# Mutating a minibinder against a UmuDC operon protein-like protein

The target, a UmuDC operon protein-like protein from Alphaproteobacteria (possibly a single domain): MTPALALSLKPDIPIPIGDIPADLRLRIVGAAGAGFPSPSQDWKEDCIDLVELLRLDRAASFVFRISGSSMLDAGLFDNDVVVVDRDGKPANGRIVIAIVDGGFVVRQLVVRQGVPYLEARNAGMVYEPTIADAGMGVEIWGVVRACVRNLQG

The 69-residue starting minibinder: DLAARQRRRIAQGEPSEESLVYFFDTLKRRLREARASGAPRERIDQLRSYRDETAEVLRDNFGVEMDLR

A model of the two together, with the target as the first chain:
């Protein structure tokens, strides 16, 4: 069973990013110019805002829980949660969420000789490419911007 | 045969009711736009067929009635 975040999201459906808790800020820990956190009260000034880092404060941002392994070789695994930009410009090489025959899928947009293909990235399995502008059964829905993976220990 | 493809995918866990509702609304919008712009009859017929097939799948597999207007 996946962690609580994955359990709360239906797979393969874009979900609008709704209200984000005000306390999603995380303390920055490391030597990257900020030094180690001090036991003093200045700890709160060395925080990272996950909303800003993951660009979740955009009205066009959605979360999408991936099911399956169609993009395994692109580093997107079953139960990953991706951030999708509904306003993102589809371009060659970008990973997109598309609708194919009423189902949402994750693919890489690859333009070959002027033809836009929606291609999977899994060398161990055959996924037939779909032409992205082939007609009413196919639509690019948004551009994948980030991936969040809960690592089970 | 769109409905047949959709039903096979539903039996395998895809697509969802929510994705099919989105798809239906997209088809309905595209059909309205195609009629308004005077698109070829073949395109209008195909859009209508896809809309109707998707509504059939939603009704038969999920118990959802879609407005075909």
């Amino acid at each position: 069973m996946t962690p609580a975040l994955a359990l709360s999201l239906k797979p393969d459906i874009p979900i609008p990013i709704g209200d984000i808790p005000a306390d999603l800020r995380l303390r920055i820990v490391g030597a990257a110019g900020a030094g180690f956190p001090s036991p003093s009260q200045d700890w709160k000034e060395d925080c990272i805002d996950l909303v800003e880092l993951l660009r979740l404060d955009r009205a066009a941002s959605f979360v999408f829980r991936i099911s399956g392994s169609s993009m395994l070789d692109a580093g997107l695994f079953d139960n990953d949660v991706v951030v999708v930009d509904r306003d993102g410009k589809p371009a060659n090489g970008r990973i997109v969420i598309a609708i194919v025959d009423g189902g949402f899928v994750v693919r890489q947009l690859v333009v070959r000789q002027g033809v836009p293909y929606l291609e999977a990235r899994n060398a161990g399995m055959v996924y037939e490419p779909t032409i992205a502008d082939a007609g009413m059964g196919v639509e690019i829905w948004g551009v994948v911007r980030a991936c969040v993976r809960n690592l089970q220990g | 045969d769109l409905a047949a493809r959709q039903r096979r995918r539903i039996a395998q866990g895809e697509p969802s009711e929510e994705s099919l509702v989105y798809f239906f609304d997209t088809l309905k919008r595209r059909l309205r736009e195609a009629r308004a712009s005077g698109a070829p009859r073949e395109r209008i017929d195909q859009l209508r067929s896809y809309r109707d097939e998707t509504a059939e799948v939603l009704r038969d597999n999920f118990g959802v009635e879609m407005d075909l207007r």

The site centred on the target's Asp101–Gly103 loop, the strand residues Ile99, Phe104, Glu139 and Trp141, and a short helix containing Met136. Binder helix 1 lay against the loop, helix 2 crossed the strands, and helix 3 met Met136. All structures and outcomes here were computed from models of the interface, not measured. Each variant was compared with the baseline, meaning the best design up to that point.

## The Asp101 loop and the aromatic patch

Binder glutamine 6, which grazed target Asp101, was mutated to methionine. The predicted consequence was weakened binding. The variant could not be placed reliably on the target, so no contacts explained the loss.

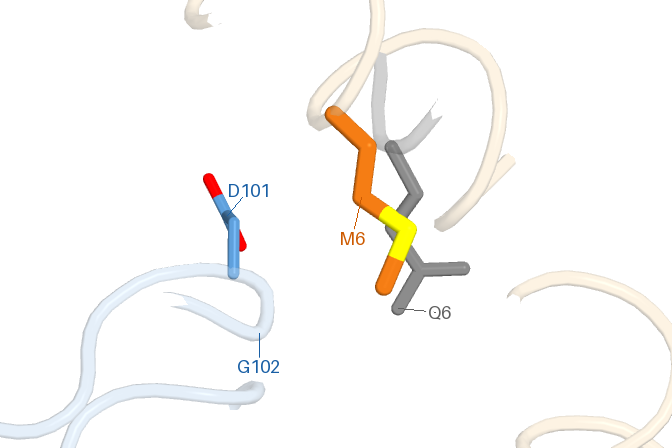
Glutamine 6 to methionine near target Asp101 and Gly102, with the old side chain gray, the new one orange and target residues blue. Dashes in these pictures mark polar contacts in a single prediction; some don't hold up in repeat predictions, and the text doesn't count them.

Binder aspartate 1 to serine was paired with arginine 9 to leucine. Asp1 had no consistent contact, and Arg9 brushed target Val100. This variant was predicted to bind less strongly than the baseline. Its pose was uncertain, though removing a positive charge near the target's acidic Asp101 may have contributed.

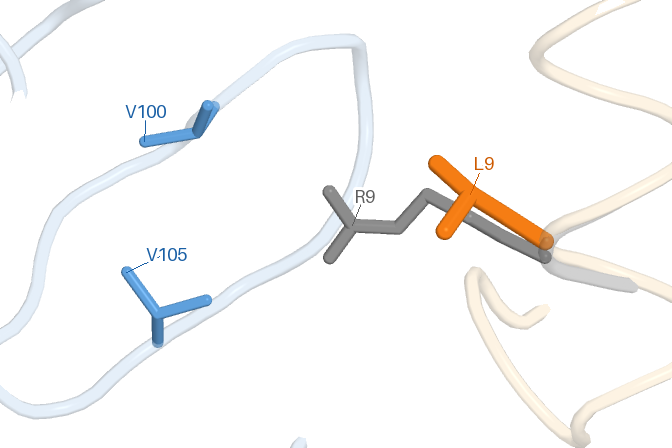
Arginine 9 to leucine, overlaid on the earlier design's pose, with target Val100 and Val105.

Binder tyrosine 22 to phenylalanine altered a residue that rested against target Ile99, Phe104 and Trp141 and hydrogen-bonded to that tryptophan. Modelled with the target, the variant was seemingly a weaker binder. No dependable pose emerged, but phenylalanine lacks only the hydroxyl, which suggested that this group helped seat the starting design.

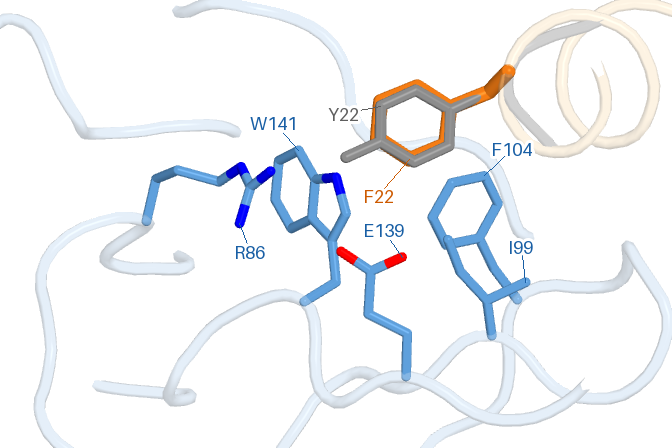
Tyrosine 22 to phenylalanine, overlaid on the earlier design's pose, with target Ile99, Phe104 and Trp141.

Binder glutamine 6, still just within reach of target Asp101, was changed to histidine. Relative to the baseline, this greatly lowered predicted affinity. With no trustworthy placement the cause remained open, and the starting design stayed the baseline.

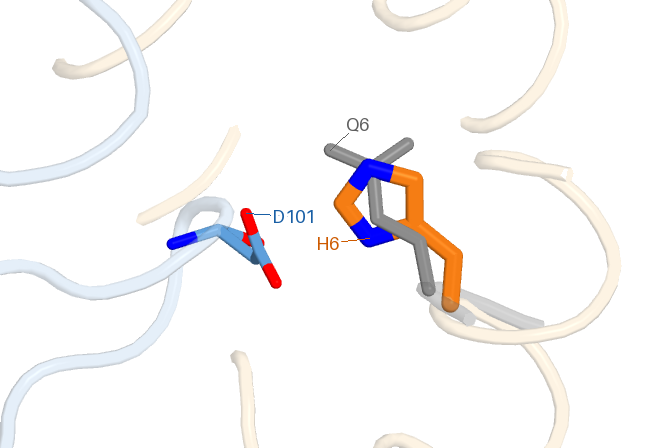
Glutamine 6 to histidine, overlaid on the earlier design's pose, beside target Asp101.

## Around the target's Gly102

Binder proline 15, which sat in the loop before helix 2 and leaned on target Gly102, was mutated to alanine. The predicted affinity far exceeded that of the baseline, and Ala15 was carried forward. Alanine only skimmed target Gly102 and Gly103, but binder Arg9 gained a hydrogen bond to the backbone of target Val100. Removing the rigid proline ring plausibly let the neighbouring helices settle better around the target loop.

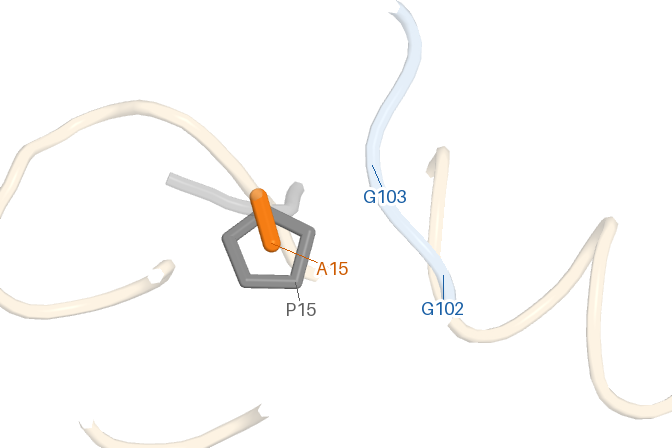
Proline 15 to alanine beside target Gly102 and Gly103.

The next variant combined binder glutamine 6 to valine, glutamate 14 to aspartate and phenylalanine 23 to tryptophan. In the new baseline, Gln6 hydrogen-bonded to the backbone of target Asp101, Glu14 grazed target Gly103 and Phe104, and Phe23 covered target Ile99, Asp101, Gly102 and Gly137. The computed result was much weaker binding. Val6 lost the hydrogen bond, Asp14 stayed peripheral, and Trp23 traded target Asp101 for Glu139. Binder Tyr22 also lost its bond to target Trp141. The larger ring may have shifted helix 2, though no mutation was isolated.

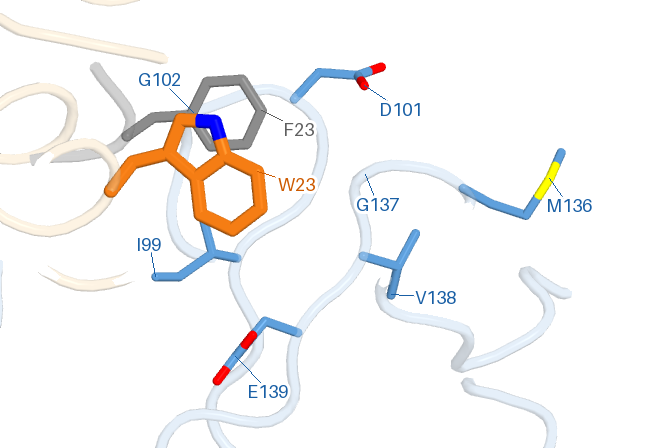
Phenylalanine 23 to tryptophan among target Ile99, Gly102, Gly137 and Glu139.

## Helix 2 across the strands

Binder tyrosine 22 was mutated to aspartate. The tyrosine had hydrogen-bonded to target Arg86 and Trp141 while lying against Ile99, Phe104 and Trp141. The variant was expected to bind far less strongly than the baseline. Asp22 made no lasting contact, and binder Phe23 came away from target Ile99. A short, charged side chain was probably a poor replacement for a ring on this hydrophobic surface.

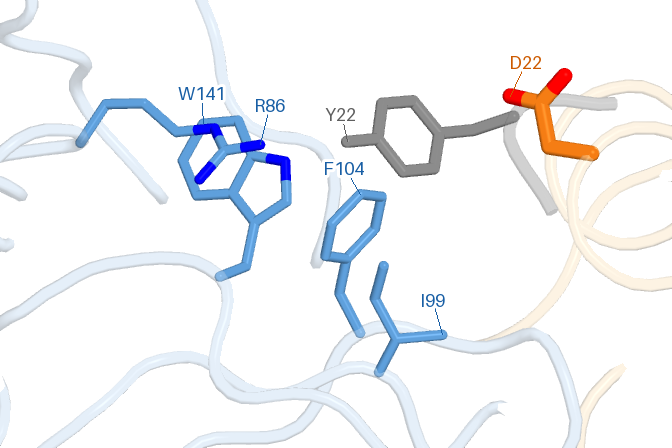
Tyrosine 22 to aspartate with target Arg86, Ile99, Phe104 and Trp141.

Binder glutamine 6 to tyrosine, glutamate 18 to alanine and tyrosine 22 to phenylalanine came together. Gln6 had bonded to the target's Asp101 backbone, Glu18 had touched target Ile13 and formed a salt bridge with target Lys10, and Tyr22 had bonded to target Arg86 and Trp141. In the modelled complex, this appeared to be a much weaker binder. Its position was unresolved, so the loss of those polar interactions was only a possible cause.

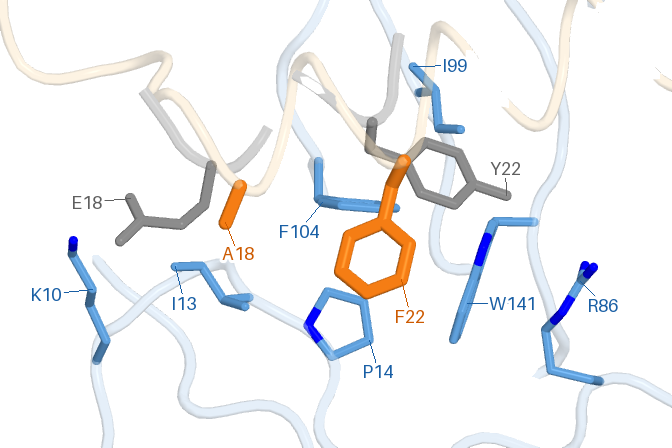
Tyrosine 22 to phenylalanine and glutamate 18 to alanine, with target Lys10, Ile13, Arg86 and Trp141.

Another variant joined binder leucine 2 to tyrosine, leucine 20 to lysine and phenylalanine 23 to methionine. Leu2 had rested on target Asp101, Leu20 on target Gly102, and Phe23 on both, plus target Ile99 and Gly137. Against the baseline, these mutations sharply lowered computed affinity. No reliable pose was found. Glycine leaves backbone exposed for close packing, which a charged lysine or flexible methionine may have served poorly.

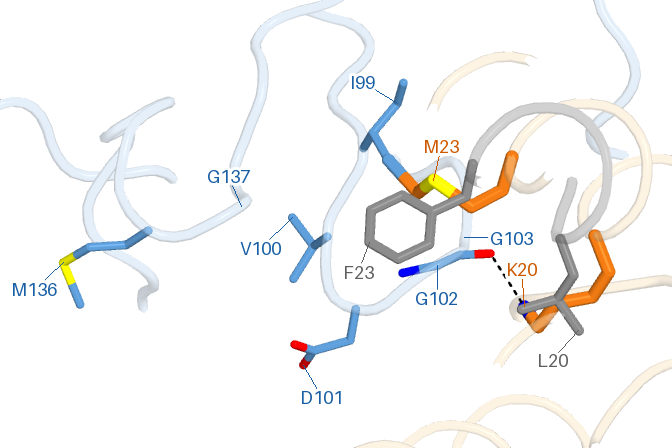
Phenylalanine 23 to methionine and leucine 20 to lysine near target Ile99, Gly102 and Gly137.

## Glu139 and the edges of the site

Binder glutamate 14 to glycine was paired with threonine 26 to serine. Glu14 had lightly touched target Gly103 and Phe104, and Thr26 had just reached target Glu139. The pair's predicted affinity exceeded the baseline's, and both mutations were kept. Ser26 hydrogen-bonded to Glu139, whose salt bridge switched from binder Arg30 to Arg29, while Gly14 remained marginal. A better-placed hydroxyl or a more flexible loop could have been responsible.

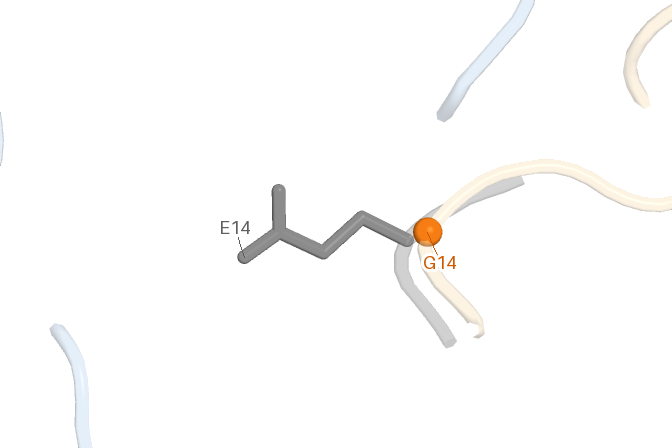
Glutamate 14 to glycine, with no target residue close enough to be drawn.

Binder glutamine 6 to methionine returned, alongside glutamate 18 to isoleucine and leucine 47 to isoleucine. Gln6 had lain against target Asp101, Glu18 against target Lys10 and Ile13, and Leu47 against target Met136. The predicted consequence was strengthened binding, making this the baseline. Met6 spanned target Asp101 and Gly102, Ile18 exchanged the Lys10 salt bridge for packing against target Pro14, and Ile47 met target Ala134. Binder Tyr22 also reached Pro14. Better nonpolar packing was a likely reason. Since Met6 alone had fared worse in the starting design, either its effect depended on context or its companions outweighed it.

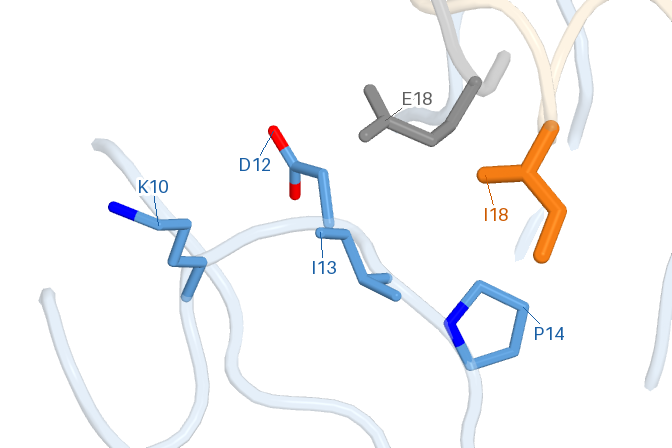
Glutamate 18 to isoleucine near target Lys10, Asp12, Ile13 and Pro14.

## Helix 3 and the Met136 surface

Binder phenylalanine 23 to isoleucine accompanied tyrosine 50 to phenylalanine. Phe23 had contacted target Ile99, Gly102, Gly137 and Glu139, while Tyr50 lay along target Gly135, Met136 and Gly137. The variant was predicted to bind much less strongly than the baseline. Ile23 no longer reached Gly102 or Glu139, and Phe50 retained only Met136. Both replacements apparently covered too little of this glycine-rich surface, though their effects could not be separated.

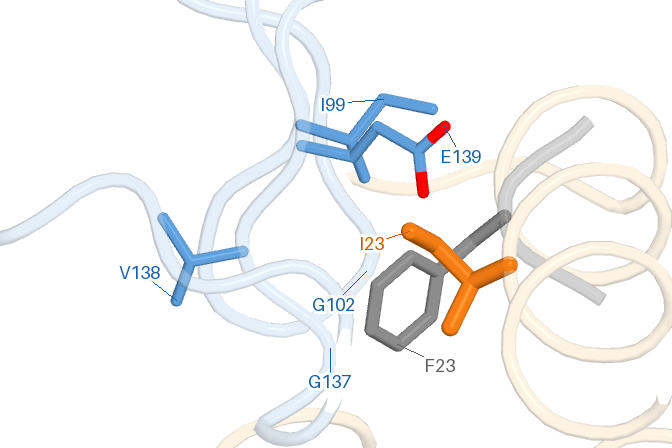
Phenylalanine 23 to isoleucine with target Ile99, Gly102, Gly137 and Glu139.

Binder serine 19 to alanine, tyrosine 22 to aspartate and tyrosine 50 to aspartate were combined. Ser19 had hydrogen-bonded to the target's Gly102 backbone, Tyr22 had sat against target Pro14 and Trp141, and Tyr50 had covered target Gly135 to Gly137. Modelled in complex, the variant looked a far weaker binder. Asp22 formed a salt bridge with target Arg86 and a hydrogen bond to Trp141, but Ala19 lost the serine's bond and Asp50 hardly reached Gly135. The new polar contacts seemingly could not repay the lost rings and hydroxyl.

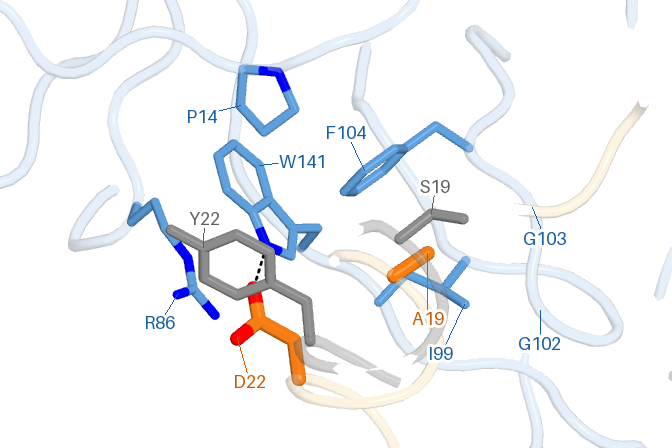
Tyrosine 22 to aspartate and serine 19 to alanine, with target Arg86, Gly102, Phe104 and Trp141.

Binder tyrosine 50 to aspartate was also tried with methionine 6 to leucine and glycine 14 to aspartate. Tyr50 had covered target Gly135 to Gly137, Met6 had spanned target Asp101 and Gly102, and Gly14 had skimmed target Gly103 and Phe104. Together they lowered expected affinity far below the baseline. Leu6 kept only Asp101, Asp14 stayed marginal, and Asp50 merely brushed Met136. Reduced packing at both ends of the site was a plausible explanation.

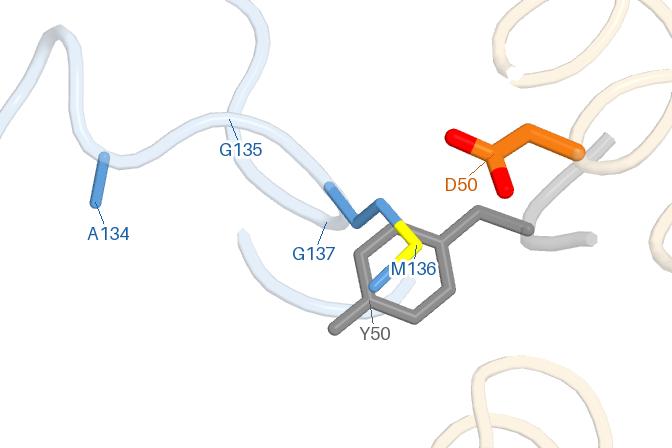
Tyrosine 50 to aspartate beside target Ala134, Gly135, Met136 and Gly137.

## Polar contacts and the periphery

Binder serine 19 to tyrosine came with arginine 43 to tyrosine. Ser19 had bonded to the target's Gly102 backbone while nestling against Gly103 and Phe104, and Arg43 had formed a salt bridge with target Asp133. The modelled consequence was greatly weakened binding. No convincing pose resulted, but a bulky ring may not have fitted the serine's space, and tyrosine could not supply the arginine's charge.

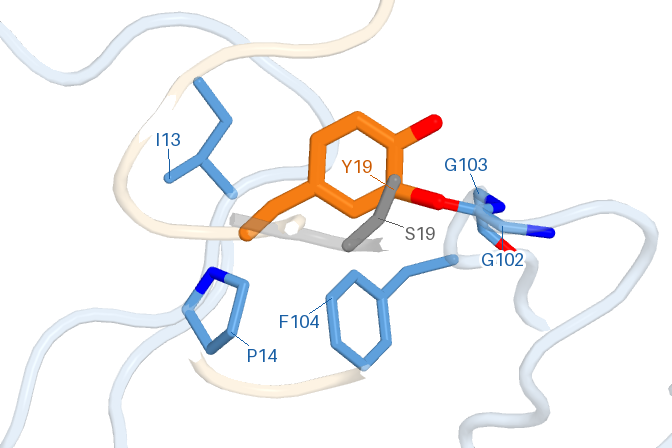
Serine 19 to tyrosine near target Pro14, Gly102, Gly103 and Phe104.

Binder methionine 6 to isoleucine, arginine 9 to glutamate and arginine 43 to alanine were made together. Met6 had touched target Asp101 and Gly102, Arg9 had bonded to the target's Val100 backbone, and Arg43 had paired with target Asp133. The variant was computed to bind far less strongly than the baseline. Ile6 kept only Asp101, Glu9 placed a negative charge beside that same aspartate, and Ala43 lost contact. Charge repulsion and the missing arginine interactions probably contributed.

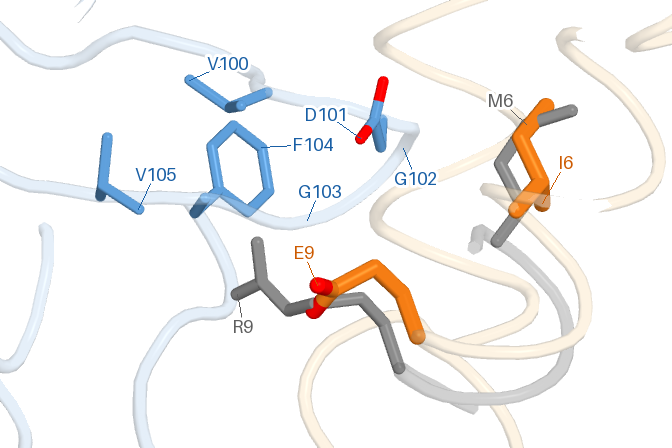
Arginine 9 to glutamate and methionine 6 to isoleucine, with target Val100, Asp101 and Gly102.

Binder alanine 36, a helix 2 residue without a stable target contact, was mutated to glycine. The predicted affinity roughly equalled that of the baseline, which was retained. Gly36 also stayed clear of the target, presumably explaining the lack of effect.

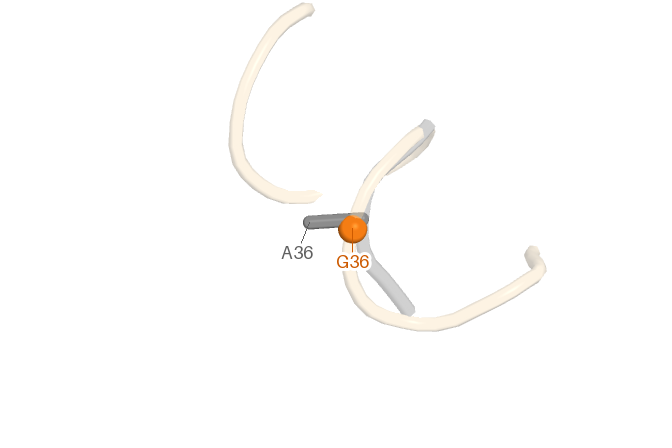
Alanine 36 to glycine, with no target residue close enough to be drawn.

## The interface as a whole

The best design overall: DLAARMRRRIAQGGASEISLVYFFDSLKRRLREARASGAPRERIDQIRSYRDETAEVLRDNFGVEMDLR

It carried glutamine 6 to methionine, glutamate 14 to glycine, proline 15 to alanine, glutamate 18 to isoleucine, threonine 26 to serine and leucine 47 to isoleucine. Its interface was modelled with confidence, and it was predicted to bind far better than the starting design.

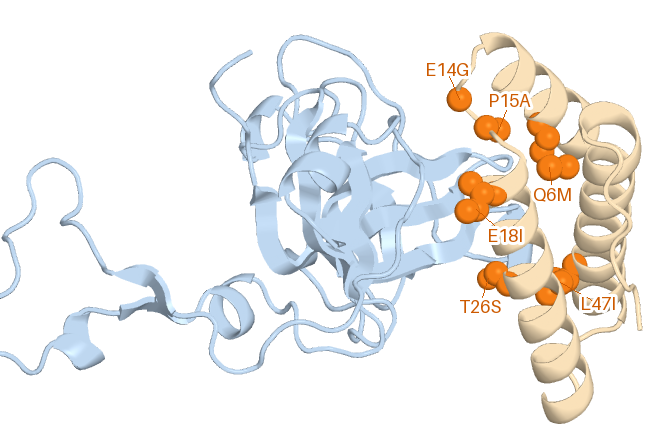
The whole final complex, with the target pale blue, the binder pale orange and side chains that differ from the start as orange spheres.

The predictions favored a binder that fitted closely around the target's Val100–Gly103 stretch. Binder Arg9 and Ser19 hydrogen-bonded to its backbone, Arg5 paired with target Asp101, and Leu2, Met6 and Leu20 supplied packing. Alanine in place of proline at binder position 15 was the only gain traced to a single mutation.

They also favored aromatic residues on the binder: Tyr22 against target Pro14 and Trp141, Phe23 over target Ile99 and nearby glycines, and Tyr50 along target Gly135 to Gly137. Nonpolar Ile18 and Ile47 lined the binder's edges, while its Ser26 and Arg30 met target Glu139 and its Arg43 met target Asp133. Of these residues, only Tyr22 was tested alone.

The predictions disfavored replacing Tyr22 with phenylalanine or aspartate, and histidine at binder position 6. Less certainly, because the mutations came in groups, they argued against resizing Phe23, trimming Tyr50, enlarging Ser19, or placing an acidic side chain beside the target's Asp101.